The target is the low molecular weight phosphotyrosine protein phosphatase-like protein of Nicrophorus vespilloides.

Target sequence: MSIAIDQSITKPLIYKYKNICRSPIAEAVLIYLIEKQYLCTLWYVDSAALGEGHVDSLPDPRAIQTLRKHSAARYLHRARQIHPSDFVKYDYIFGMDLNNISALKSQAKEVQNSKAKILLLGDYDPQGERIIRDPYNDDDLNGFEQCYQQCMRCCNAFLEQNPHTTG

Starting minibinder sequence: QLSEEEFERLLKLAEKLAERVEKRLKELAKKNKDAYGSMSIIYFPEGYFTFRLLYEANGKRIFLYARLYGDKDFEEAFAAVASIQ

All structures and binding effects here are computed, not measured, and may be mistaken.

## Candidate 1

What does L11Q+E22K+Y43L+R52M do to the starting binder?

Result: It ranks about the same, so the start remains the baseline. In the first helix, Lys22 loses Glu22's salt bridge to target Arg78. In the second strand, Met52 rests on target Tyr44 instead of reaching Ile31 and Trp43. A new backbone hydrogen bond between Leu43 and target Ala73 may offset the losses.

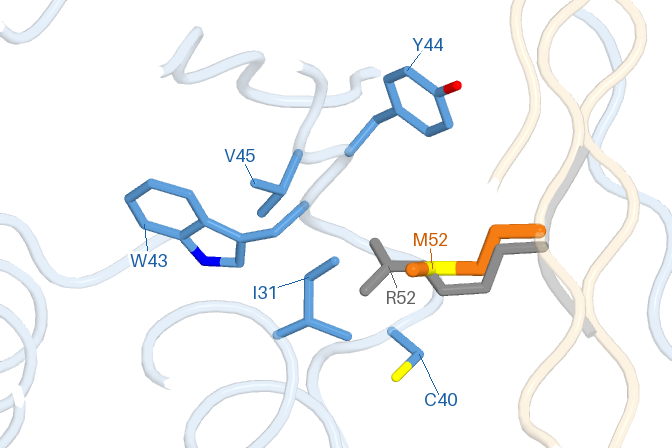
R52M near target Ile31, Trp43 and Tyr44, with the old side chain gray, the new one orange and target residues blue. Only one of the repeated predictions is pictured each time, with dashes for its possible hydrogen bonds; some don't hold up in repeat predictions, and the text doesn't count them.

## Candidate 2

How does M39W+I42M, in the first strand, fare?

Result: Predicted affinity increases, and this becomes the baseline. Where Met39 only grazed the target, Trp39 lies against its Leu76 and Arg78 and makes backbone hydrogen bonds to Tyr44 and His77. Met42 keeps the contact with target Ile31 and adds Ala28. Both substitutions plausibly bury more surface, though neither is tested alone.

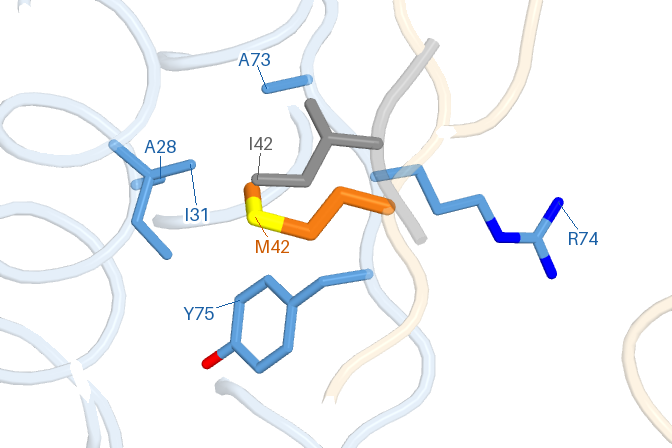
I42M with target Ala28, Ile31 and Tyr75.

## Candidate 3

What follows from Y43L+R61W+F63L+Y65F?

Result: The ranking hardly moves, and the baseline stays. In the third strand, Trp61 removes Arg61's positive charge from beside target Lys11, but trades hydrogen bonds to Asp6 and Gln7 for contact with Lys89. Leu63 and Phe65 keep their backbone pairing, although Phe65 cannot hydrogen-bond to target Glu35. Leu43 loses the backbone bond to target Arg74. Gains and losses may cancel.

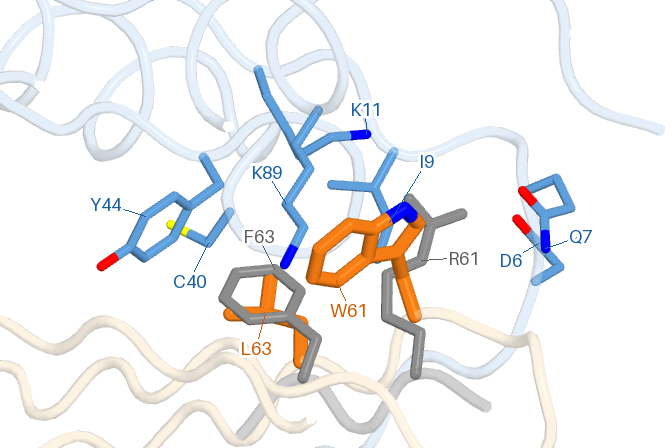
F63L+R61W with target Ile9, Lys11, Tyr44 and Lys89.

## Candidate 4

Where does Y36F+Y43L+P45K+R61Q rank?

Result: It ranks higher, and all four substitutions carry forward. Gln61 keeps the bonds to target Asp6 and Gln7 and hydrogen-bonds to Lys11, which arginine probably repelled. Loop residue Lys45, having the backbone NH that proline lacks, bonds with the backbone of target Ser71 and also reaches Lys69. Leu43 settles against target Arg74, while Phe36 loses its hydrogen bonds to target Arg80 and Tyr90 but still touches both. The credit cannot be divided.

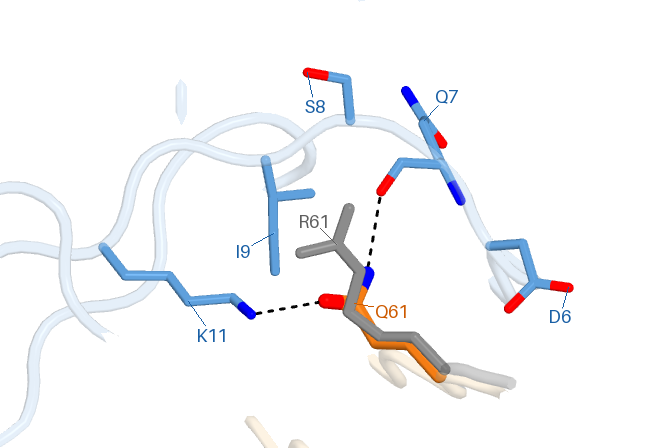
R61Q with target Asp6, Gln7 and Lys11.

## Candidate 5

What is the effect of L10F+S38N+W39M+F63Y?

Result: The predicted effect is negative, so the baseline holds. Met39 gives up tryptophan's packing on target Leu76, His77 and Arg78, a likely cost, and binder Glu22 loses its bridge to that arginine. Asn38 engages target Tyr44 less than serine did. Tyr63 gains bonds to the backbone of target Cys40 and Trp43 but leaves Thr41. Position 10 makes no lasting contact either way.

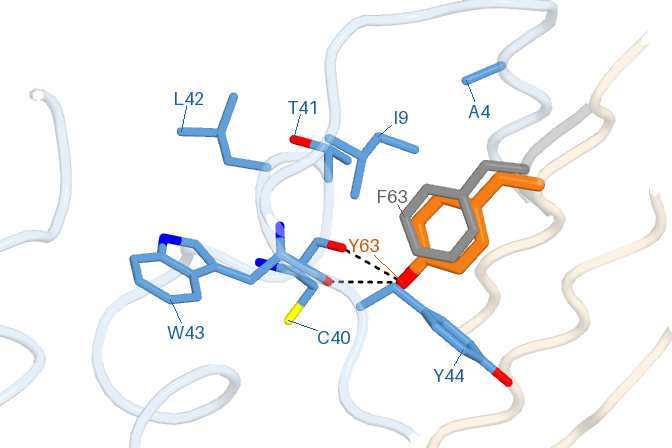
F63Y with target Ile9, Cys40, Trp43 and Tyr44.

## Candidate 6

What happens with S40N alone?

Result: The design ranks better and becomes the baseline. Ser40, in the first strand, scarcely reached the target. Asn40 hydrogen-bonds to the backbone of target Val45 and lies against Tyr75 and His77, so the longer amide seems to span a gap that serine could not. Elsewhere, binder Arg52 gains a salt bridge to target Glu35, and binder Lys60 meets target Ile5.

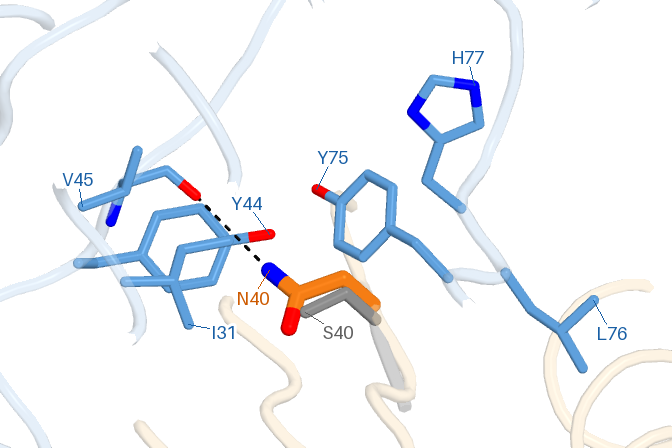
S40N with target Val45, Tyr75 and His77.

## Candidate 7

How does K45W+Y65I+R67D compare with the baseline?

Result: It ranks lower and is set aside. In the third strand, Arg67 formed a salt bridge with target Glu35, and Tyr65 hydrogen-bonded to it. Both links disappear, and Asp67 puts a negative charge beside that glutamate. This probably outweighs Trp45's broader contact with target Arg68, Ala72 and Arg74.

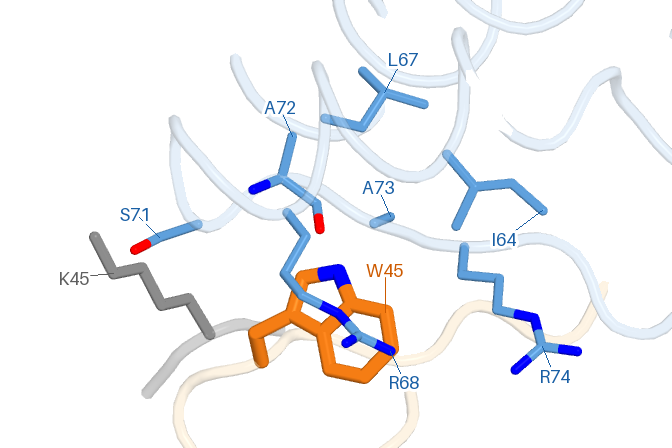
K45W with target Arg68, Ser71, Ala72 and Arg74.

## Candidate 8

What comes of F36Q+R52H+Q61D?

Result: It ranks far worse, and the baseline is unchanged. Previously, Phe36 lay on target Lys89 and Tyr90, Arg52 paired with target Glu35, and Gln61 bonded to target Asp6, Gln7 and Lys11. The altered binder cannot be placed reliably on the target, so there are no new contacts to explain the drop.

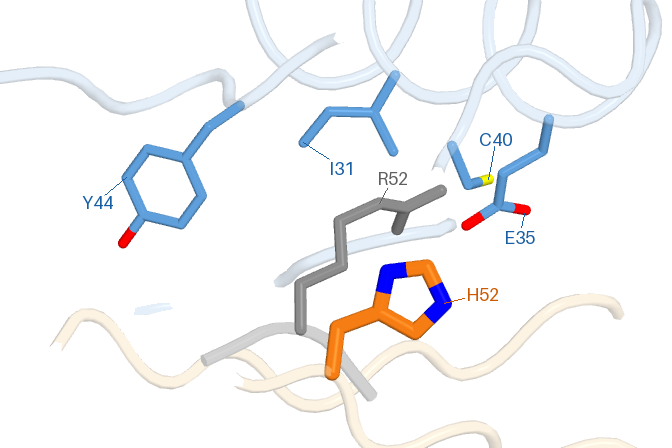
R52H with target Ile31, Glu35 and Tyr44.

## Candidate 9

How does the design respond to Q1N+E22K+W39A+K60E?

Result: Predicted affinity decreases, and nothing is kept. Ala39 still makes backbone hydrogen bonds but no longer covers target Leu76, His77 and Arg78, which suggests that the large ring matters. Lys22 pairs with target Asp56 instead of Arg78, and Glu60 loses the contact with target Ile5. Position 1 stays outside the interface.

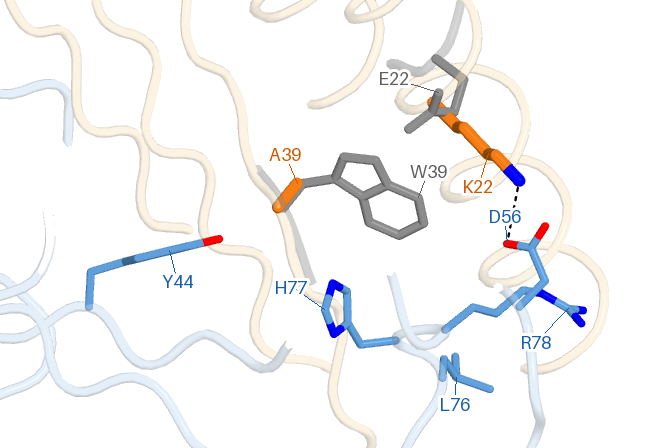
W39A+E22K with target Asp56, Leu76, His77 and Arg78.

## Candidate 10

What does Q61R+A66Y+A80E do?

Result: The candidate ranks worse and is dropped. The binder shifts, and Arg61 leaves target Asp6, Gln7 and Lys11 for a salt bridge with Asp86, close to the positive Arg80 and Lys89. Ala66 in the third strand and Ala80 in the second helix both touched target Met1. Their replacements do not, perhaps because they are too bulky.

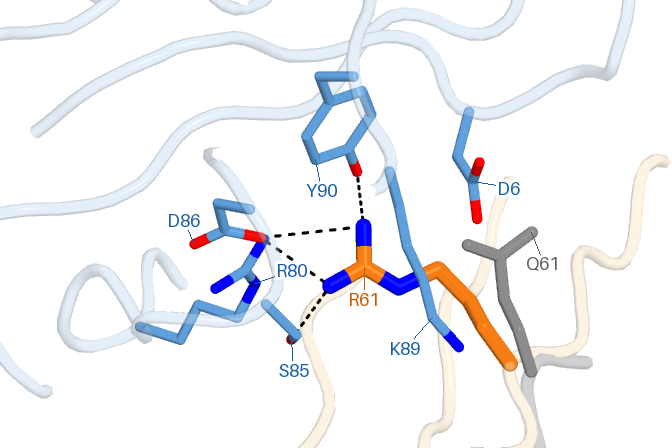
Q61R, with the old binder laid onto the new pose, near target Asp6, Arg80, Asp86 and Lys89.

## Candidate 11

Where does L11A+E76K, with a substitution in each helix, land?

Result: Predicted affinity is essentially unchanged, and the baseline stands. Ala11 only brushes target Arg74, on which leucine rested, so that contact appears dispensable. Position 76 hardly reaches target Met1 with either charge.

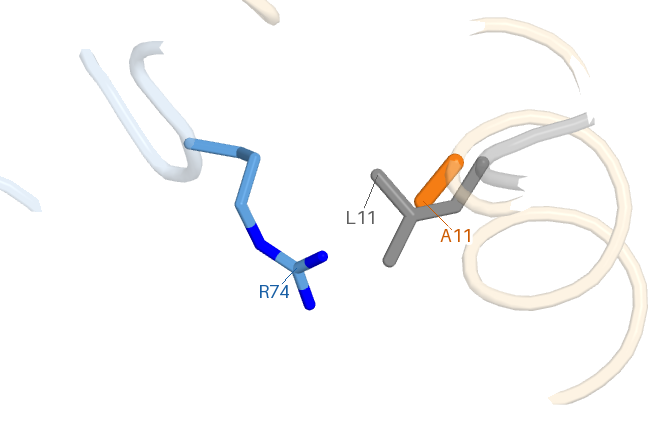
L11A with target Arg74.

## Candidate 12

What is the outcome of F44M+F49V+R52N?

Result: The predicted effect is positive, making this the baseline. Met44 stays on target Tyr32 and Asn52 on target Tyr44, but both positions let go of Glu35. Position 49 has no stable target contact before or after. These local changes do not explain the gain, which may come from the first helix: its Glu4 now forms a salt bridge with target Arg68, Phe7 lies against that arginine, and Leu25 meets target Arg78.

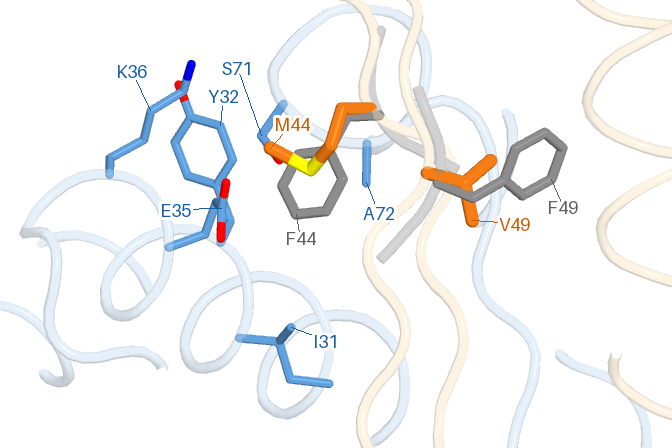
F44M+F49V with target Tyr32 and Glu35.

## Candidate 13

How does E4A+A14S+E15R+N52T fare?

Result: It ranks about level with the baseline, which is retained. Thr52 touches target Tyr44 as asparagine did, and position 14 remains marginal. Ala4 loses the salt bridge to target Arg68, while Arg15 brings a like charge near target Arg74. These helix charges therefore seem to matter little.

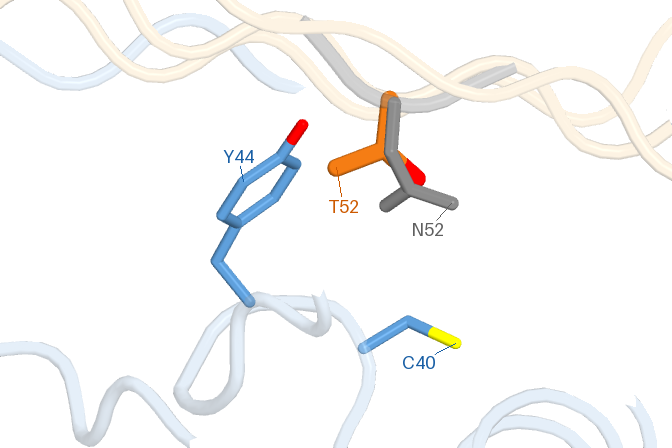
N52T with target Cys40 and Tyr44.

## Candidate 14

What follows from F7L+I41K+M44T+Y48N?

Result: Predicted affinity decreases sharply, and the substitutions are discarded. Phe7 had touched target Arg68 and Ala73, Ile41 had paired with the backbone of target Leu76, Met44 had rested on target Tyr32, and Tyr48 had bonded to target Glu35. None of the replacements holds a stable contact. Smaller or more polar side chains may unsettle this face, but no single substitution can be blamed.

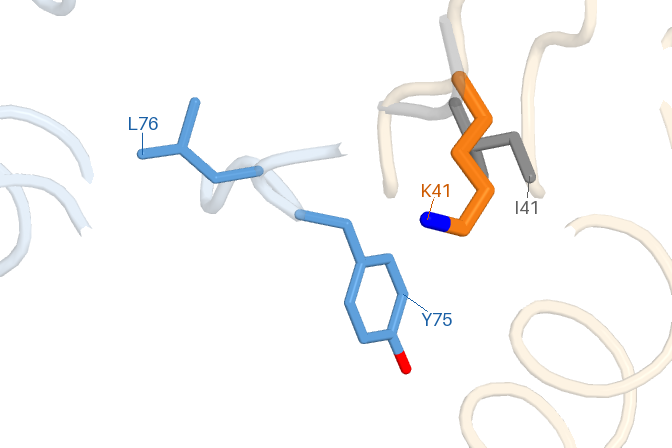
I41K with target Tyr75 and Leu76.

## Candidate 15

What happens with E22Y+G37A+W39A?

Result: It ranks lower, leaving the baseline in place. Tyr22 still touches target Arg78 but cannot form a salt bridge, and Ala37 loses glycine's backbone bond to the same residue. Ala39 gives up the packing on target Leu76, His77 and Arg78. A looser hold around that arginine is the likely cause.

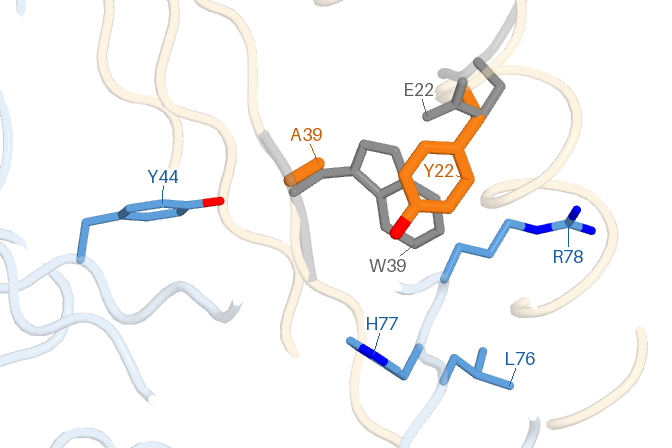
W39A+E22Y with target Leu76, His77 and Arg78.

## What the target wants

The best design is candidate 12, which ranks far better than the start and carries Y36F+M39W+S40N+I42M+Y43L+F44M+P45K+F49V+R52N+R61Q.

Final sequence: QLSEEEFERLLKLAEKLAERVEKRLKELAKKNKDAFGSWNIMLMKEGYVTFNLLYEANGKQIFLYARLYGDKDFEEAFAAVASIQ

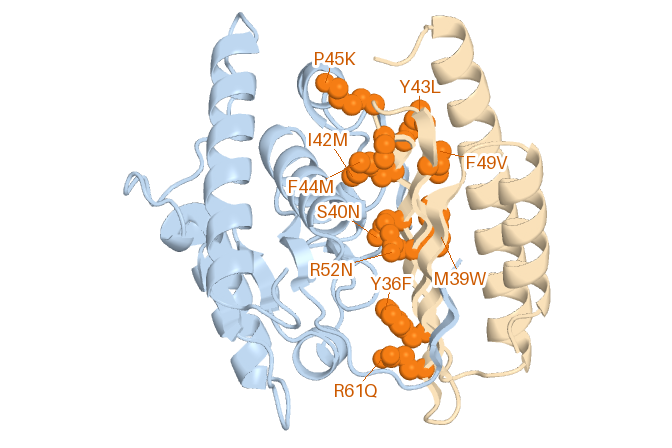
The whole final complex, with the target pale blue, the binder pale orange and side chains that differ from the start as orange spheres.

The predictions favor a binder whose first strand pairs with the target backbone from Ala73 to Arg78, and whose third strand pairs with target Ser2, Ala4 and Asp6. On the first strand, they favor a large aromatic at 39 over target Leu76 to Arg78, and asparagine at 40 to reach target Val45, the only gain traced to a single substitution. Hydrophobic side chains at 36 and 41 to 44, and lysine at 45, are supported only in combination.

Around this core, the favored designs place a neutral amide at 61 beside target Lys11, and keep Glu22 and Gly37 at target Arg78. Binder Tyr48, Tyr65 and Arg67 offer hydrogen bonds and positive charge to target Glu35, and small residues at 66 and 80 accommodate target Met1. Binder positions 4, 11 and 76 appear tolerant, and 52 accepts several uncharged side chains against target Tyr44.

The predictions most consistently disfavor shrinking Trp39. With less certainty, since the substitutions came in groups, they also disfavor acids at 61 or 67, bulk at 66 and 80, and polar replacements at 36, 41 and 44.